Q: The target is a bacterial acyl carrier protein: METKFLEQFTELLEMEQPVKLNDIFREYENWDSLAYLSVISFVDEEYGIVIPREEFGKMKTVKDIIDYIAANS

The starting binder is a nanobody: EVQLVESGGGLVQPGGSLTLSCAASGFTVSSKNMAWYRQAPGKKRELVAYILRSGYTDYMKSVKGRFTISRDNAKNSVYLQMNSLRAEDTAVYYCAANPAYSEGGYWGQGTLVTVSS

Structure prediction before any mutation:
């Protein structure tokens, strides 16, 4: 699951290098509001989970997103 | 064919209100994540509000409490109610369906909102 998520997340954000669990995603050069909505939409479509904006605001790393998905599955 | 047509923009004084409409064709508005973006002169396009397929909504911080996004399935339309408008809300407002970095997003032509004394 984590390996597949990282691959999908890399493609979703069109990253030039593979995304790592401990990456701080807001520090990505291309992070913006389109990136944000892309991630929210992807998690909803792929996992059936809506991450509220307030909860997403607490997340720092890519692993935080994965942990939220696992806790809410 | 998917089309999004925005309307309702115009000139309004600070403190005023406008309702933007986005009429969709080629899909049912409840089947896609819908969003309003805006672009002020010389700035990049930014997310204003969104409504997910589930009905979940959220807003950028500066508009929360002043703007309301809604969806009317019978009219196949999405709306943005804008209250307490400020000069910094001046922008071209765009309706979007499934906006994403990668392919799959659709955008309207935009409607201009000018907030000026």
């Amino acid at each position: 699951m984590e390996t597949k998520f990282l691959e999908q997340f890399t493609e979703l954000l069109e990253m030039e290098q593979p995304v790592k669990l401990n990456d701080i995603f807001r520090e990505y050069e291309n992070w913006d509001s389109l990136a944000y909505l892309s991630v929210i939409s992807f998690v909803d479509e792929e996992y059936g989970i809506v991450i509220p904006r307030e909860e997403f605001g607490k997340m720092k790393t890519v692993k935080d997103i994965i942990d939220y998905i696992a806790a809410n599955s | 064919e998917v089309q999004l047509v925005e309307s309702g923009g115009g000139l309004v004084q600070p403190g005023g209100s406008l309702t933007l409409s986005c009429a969709a064709s080629g899909f049912t508005v409840s089947s896609k994540n819908m969003a309003w973006y805006r672009q002020a002169p010389g700035k990049k396009r930014e997310l204003v509000a969104y409504i997910l397929r589930s009905g979940y909504t959220d807003y950028m911080k500066s508009v929360k409490g002043r703007f309301t996004i809604s969806r009317d399935n019978a009219k196949n339309s999405v709306y943005l109610q804008m209250n307490s408008l400020r000069a910094e809300d001046t922008a071209v407002y765009y309706c979007a369906a499934n906006p994403a970095y990668s392919e799959g997003g659709y955008w309207g032509q935009g409607t201009l909102v000018t907030v000026s004394s």

Where do they meet?

A: Mainly along the target's helical stretch from S33 to E45, and at V50 to R53. In the binder, CDR1 reaches target S41, CDR2 covers target Y36, L37 and V50 to R53, and CDR3 lies near target L13, L34 and L37. Framework L47 also touches target S33 and Y36. Numbering is sequential along each chain, not by an antibody scheme. Every structure and binding effect described here is computed, not measured.

Q: What does Y101S do in CDR3?

A: Y101 rests against target L13, L34 and A35 and hydrogen-bonds to D32 and the N30 backbone. With serine, predicted binding is stronger, and this candidate becomes the reference, the design that further mutations are made on and compared with. S101 has no steady contact in this model, while binder A100 gains one with target L37. The ring's contacts appear dispensable, though the gain is not clearly explained.

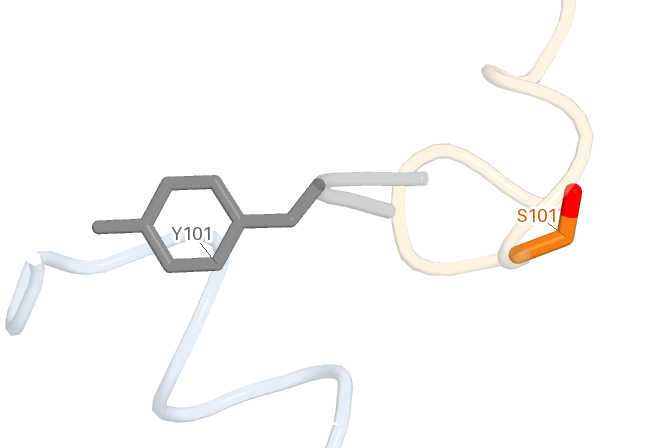
Y101S, with the old binder laid onto the new pose, shows the old side chain in gray and the new in orange; target residues, blue in close-ups, are too distant to draw. These views use one predicted model apiece and draw its polar contacts as dashes; the text counts only contacts that most of the models share.

Q: And N33H, in CDR1?

A: N33 hydrogen-bonds to target S41. Histidine is computed to be strongly unfavorable. It touches target S41 and E45 and hydrogen-bonds to E45, so the contacts alone do not explain the loss. The larger ring may fit poorly against the helix.

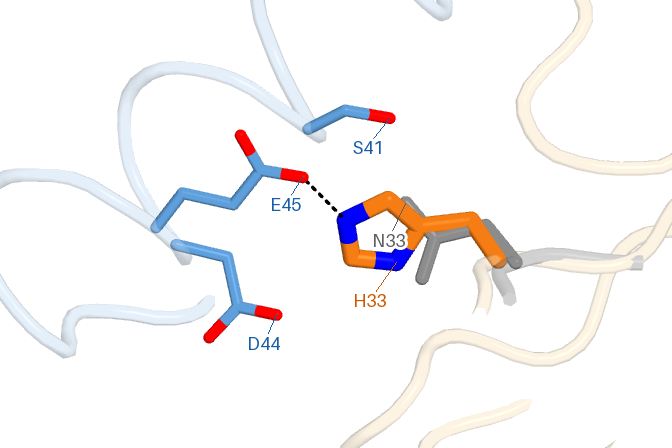
N33H is shown with target S41, D44 and E45.

Q: What about A100L in CDR3?

A: A100 touches target L37 and S38, and its backbone hydrogen-bonds to S38. The candidate underperforms in silico. Leucine touches only S38, without that bond, and binder D58 loses its bond to the target R53 backbone. In this setting, the extra bulk may shift the binder.

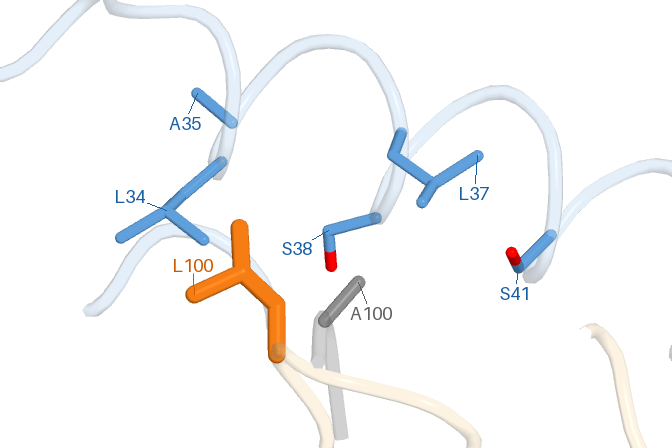
A100L is shown with target L34, L37, S38 and S41.

Q: How does D58I fare in CDR2?

A: D58 lies against target R53 and hydrogen-bonds to its backbone. Predicted binding is much weaker, and the candidate cannot be placed reliably on the target. Isoleucine offers neither a hydrogen-bonding side chain nor a negative charge beside the arginine, which may be why.

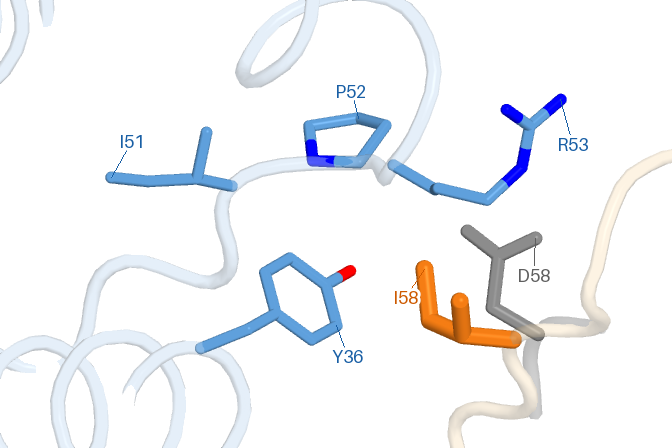
D58I is laid onto the earlier pose, near target Y36, P52 and R53.

Q: What happens with N33V + A100T?

A: N33 bonds to target S41, while A100 contacts target L37 and S38. The pair is predicted to bind more tightly and joins Y101S in the reference. V33 only grazes target S41 and E45, and T100 touches S38. Elsewhere, binder L47 gains contact with target L37, and binder L52 trades target V50 for I40. Better hydrophobic seating may be responsible, but this comparison cannot credit either mutation alone.

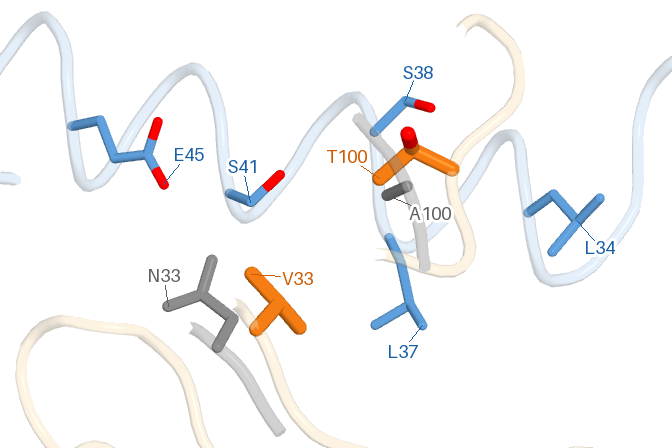
N33V + A100T is shown with target L37, S38, S41 and E45.

Q: What if S101Y puts the tyrosine back?

A: In this reference, S101 touches target L13 and hydrogen-bonds to the A35 backbone, while its own backbone bonds to target S38. Predicted binding is essentially unchanged, so serine stays. Tyrosine contacts target L13, L34 and A35 and bonds to N30, D32 and S38. A wider set of contacts need not bring any advantage, and the preference here seems to depend on the surrounding sequence.

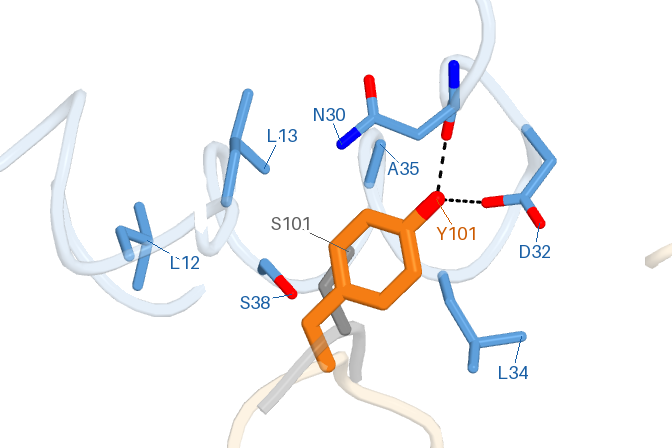
S101Y is shown with target L13, N30, D32, L34, A35 and S38.

Q: And D58R + S102N?

A: D58 holds target R53, and S102 in CDR3 touches target E14. This candidate is predicted to bind far more weakly, and no trustworthy complex emerges. Placing one arginine beside another could cause repulsion, although the two mutations are not separated here.

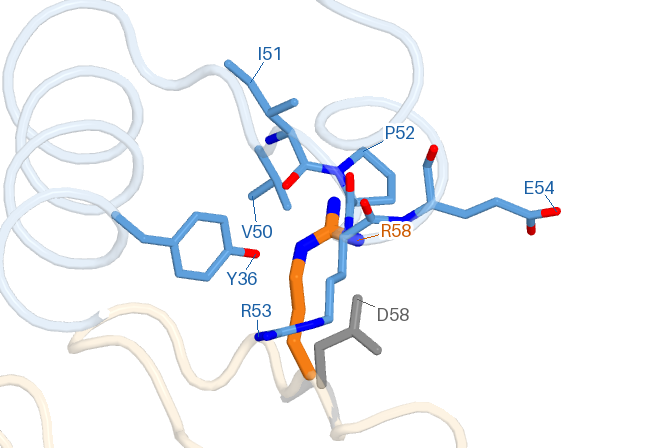
D58R is laid onto the earlier pose, near target Y36, R53 and E54.

Q: What does L52G do in CDR2?

A: L52 sits against target I40, S41 and D44. Removing its side chain is computed to be highly unfavorable. Glycine merely brushes D44, and binder Y37, in the framework, loses hold of target S33. Binder V33 picks up nearby contacts, but these apparently cannot replace the leucine's packing against the helix.

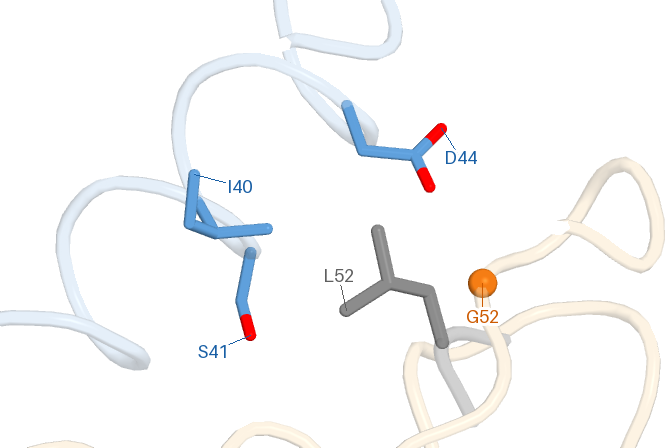
L52G is shown with target I40, S41 and D44.

Q: How about S54N + S101T?

A: S54 in CDR2 hydrogen-bonds to target D44, and S101 engages target L13, A35 and S38. The pair underperforms badly in silico. N54 loses the D44 bond and only skims target V50. T101 keeps the S38 bond but otherwise shifts to target L34 and the L12 backbone. Each serine may suit a close-fitting hydrogen bond, though either mutation could account for the loss.

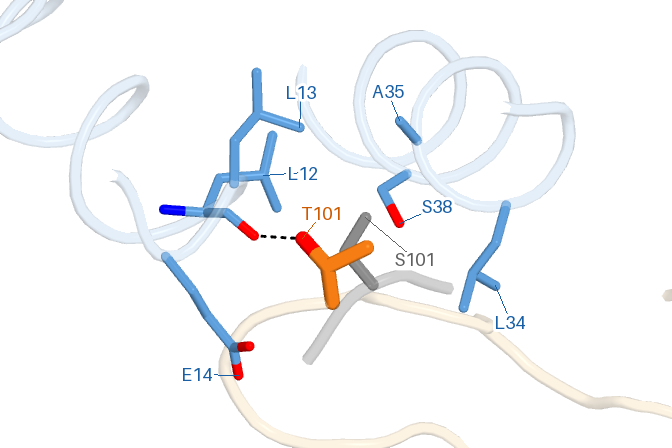
S101T is shown with target L12, L13, L34, A35 and S38.

Q: What comes of T100L?

A: T100 touches target S38. Leucine outperforms it in silico and is carried into the reference. L100 meets target L37, and binder P99 gains target L34, suggesting a better-matched hydrophobic patch. Leucine is computed to be unfavorable in the earlier A100L candidate, but there it replaces alanine and the binder still has N33, so context probably matters.

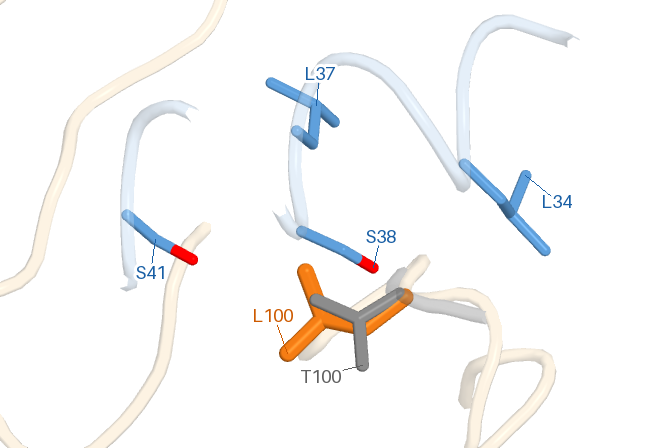
T100L is shown with target L34, L37, S38 and S41.

Q: And Y56F, in CDR2?

A: Y56 leans on target V50. Predicted binding is about the same, and the reference keeps tyrosine. Phenylalanine touches target V50 and P52, suggesting that the ring does the work and the hydroxyl adds little.

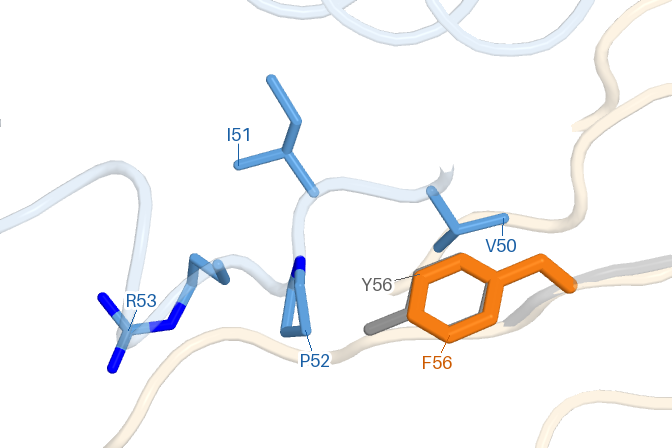
Y56F is shown with target V50, I51, P52 and R53.

Q: What about L100R + S101G?

A: L100 contacts target L37, and S101 meets target L13, A35 and S38. Together the mutations are computed to be very unfavorable. R100 forms a salt bridge with target D32 and touches L34 and A35, while G101 scarcely reaches target S38. Binder D58 also loses its hydrogen bond. The salt bridge seems too little to repay the lost packing and bonds.

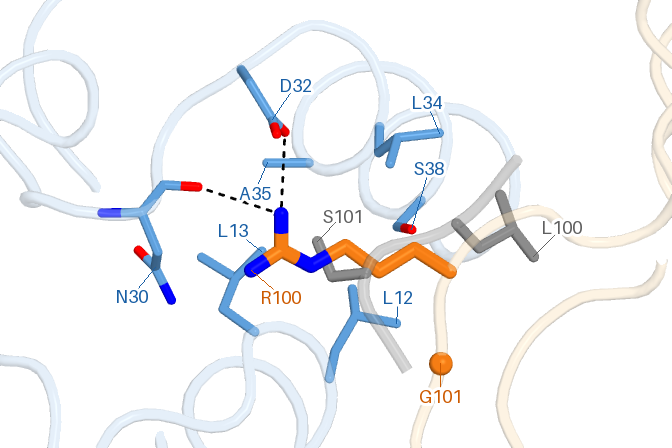
L100R + S101G is shown with target L13, D32, L34, A35 and S38.

Q: How does D58I behave in the present reference?

A: D58 still touches target R53 and bonds to its backbone. Predicted binding is again far weaker, with no dependable placement. The same result in two backgrounds supports a need for this polar contact.

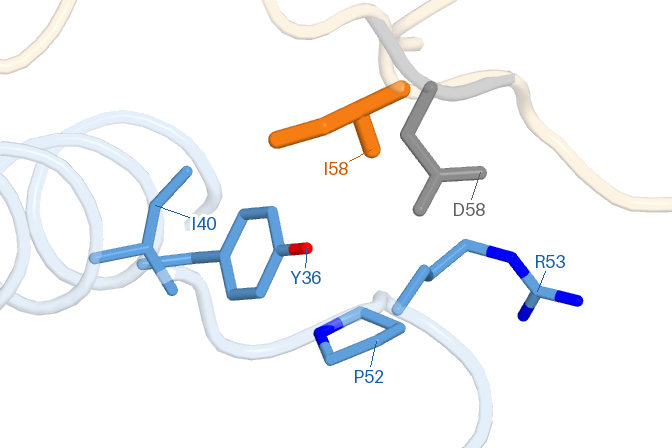
D58I is laid onto the earlier pose, near target Y36, I40, P52 and R53.

Q: And L100R alone?

A: L100 lies against target L37. The candidate is predicted to bind much more weakly. Arginine moves to target L34, A35 and S38, binder S101 loses target L13 and A35, and the bond from binder D58 disappears. Arginine is thus costly even without S101G, probably because a long, charged side chain leaves the hydrophobic contact and disturbs its neighbor.

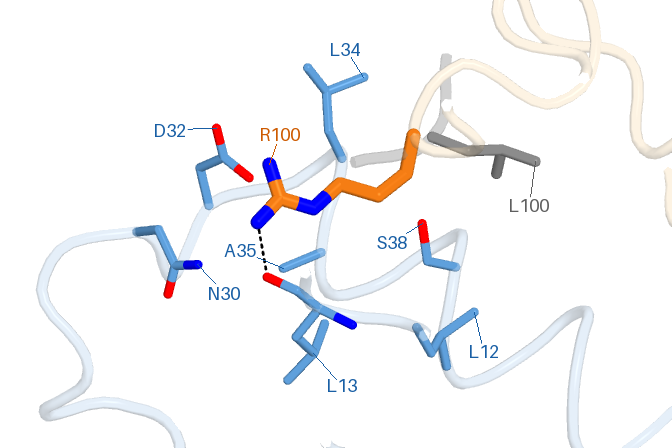
L100R is shown with target D32, L34, A35 and S38.

Q: What does R53V + Y56R do in CDR2?

A: The binder's own R53 forms a salt bridge with target E45, and Y56 covers target V50. The pair underperforms by a wide margin in silico, leaving the binding geometry uncertain. It removes both a charge pair and an aromatic contact, and their shares of the loss cannot be told apart.

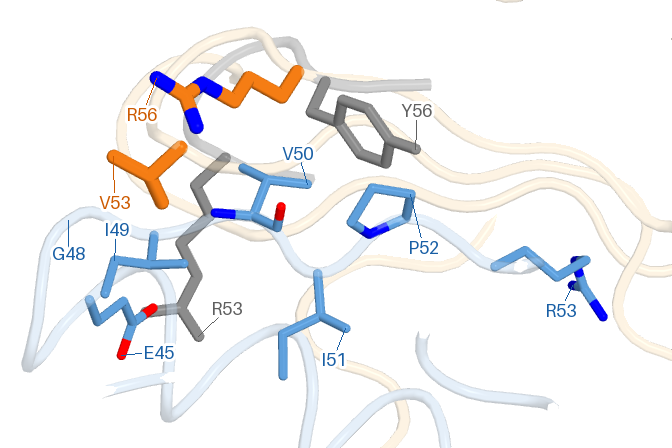
R53V + Y56R is shown with target E45, V50 and P52.

Q: What about Y56E?

A: Y56 has target V50 as its partner. With glutamate, predicted binding is much weaker and no convincing pose appears. Since phenylalanine is tolerated, this nonpolar patch probably suits a ring better than a charge.

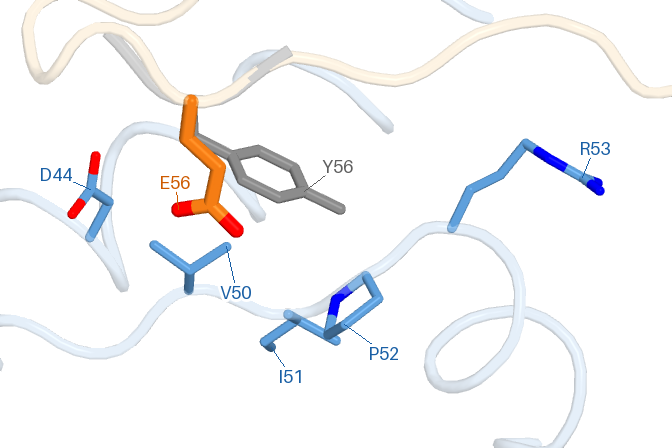
Y56E is laid onto the earlier pose, near target D44, V50 and P52.

Q: How does P99L fare in CDR3?

A: P99 nestles against target L34 and L37. Leucine is computed to be strongly unfavorable. It keeps both contacts and adds a backbone bond to target S38, yet binder R53 loses its salt bridge to target E45. The local contacts do not explain the result; proline's rigidity may hold the loop in a shape that seats the whole binder.

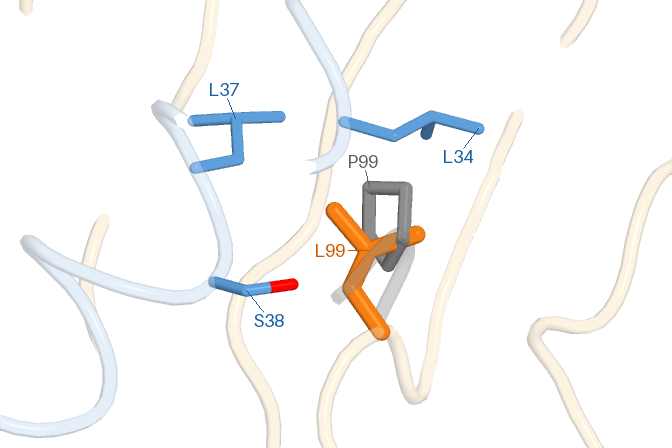
P99L is shown with target L34, L37 and S38, the old binder laid onto the new pose.

Q: And S102N by itself?

A: S102 now only grazes target L12 and E14. The mutation is computed to be roughly neutral, and the reference stands. N102 rests against E14, at what looks like a tolerant edge. This points to D58R as the likelier cause of the loss with D58R + S102N, although the background differs.

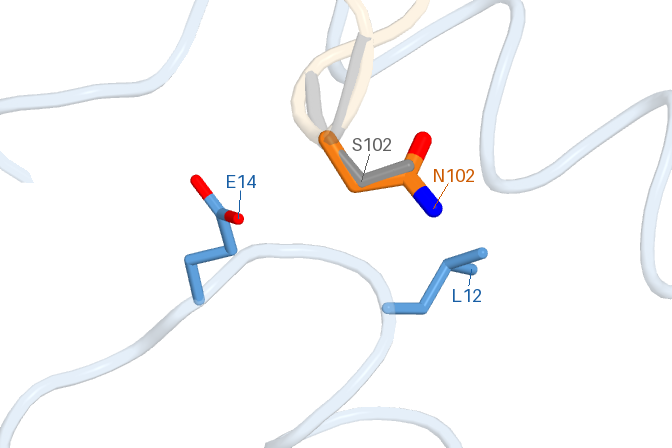
S102N is shown with target L12 and E14.

Q: What happens with P99W?

A: P99 contacts target L34 and L37. The tryptophan candidate is predicted to bind far more weakly. W99 finds no stable contact, binder L100 loses target L37, and binder S101 loses target L13. As with leucine, a larger residue without proline's constraint may reshape the loop.

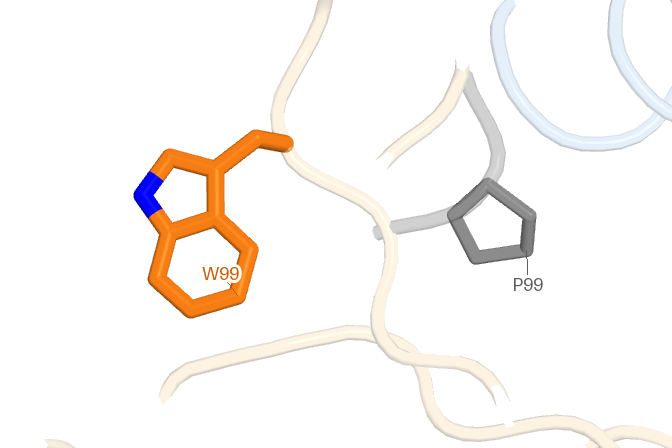
P99W is shown with the old binder laid onto the new pose and no target residue close enough to draw.

Q: Which design ranks highest overall?

A: The one carrying N33V + A100L + Y101S: EVQLVESGGGLVQPGGSLTLSCAASGFTVSSKVMAWYRQAPGKKRELVAYILRSGYTDYMKSVKGRFTISRDNAKNSVYLQMNSLRAEDTAVYYCAANPLSSEGGYWGQGTLVTVSS

Its predicted binding is much stronger than the starting design's, and its interface is modelled with confidence. It differs from the earlier A100L candidate only by N33V, which supports valine at 33, at least alongside L100.

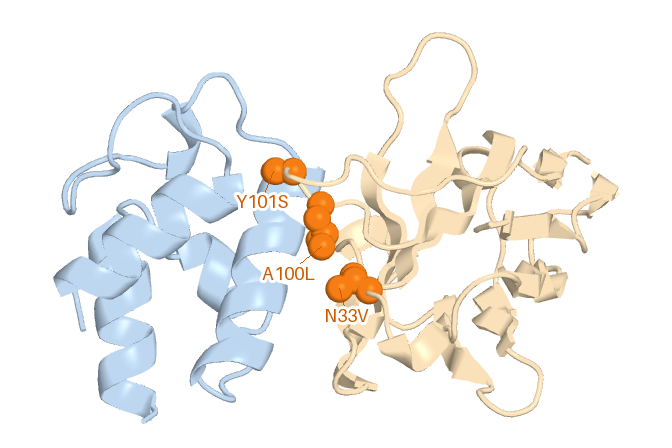
The final complex shows the target in pale blue, the binder in pale orange and the side chains that differ from the start as orange spheres.

Q: What does this target want from a binder?

A: The predictions favor a hydrophobic center with polar anchors around it. Binder L47 and Y50 cover target Y36 and L37, L52 fills the space by target I40, and P99 and L100 cover the patch at target L34 and L37. The best-supported anchor is binder D58 against target R53. Binder S54 bonds to target D44 and binder R53 pairs with target E45, though neither is mutated alone. The binder also does well with valine at 33, an aromatic ring at 56 and serine at 101, where tyrosine can be comparable. Position 102 accepts serine or asparagine.

The predictions disfavor replacing binder D58 or P99, stripping the side chain from 52, and placing histidine at 33, glutamate at 56 or arginine at 100. A new hydrogen bond or salt bridge appears to be worth little if the rest of the interface has to give way for it.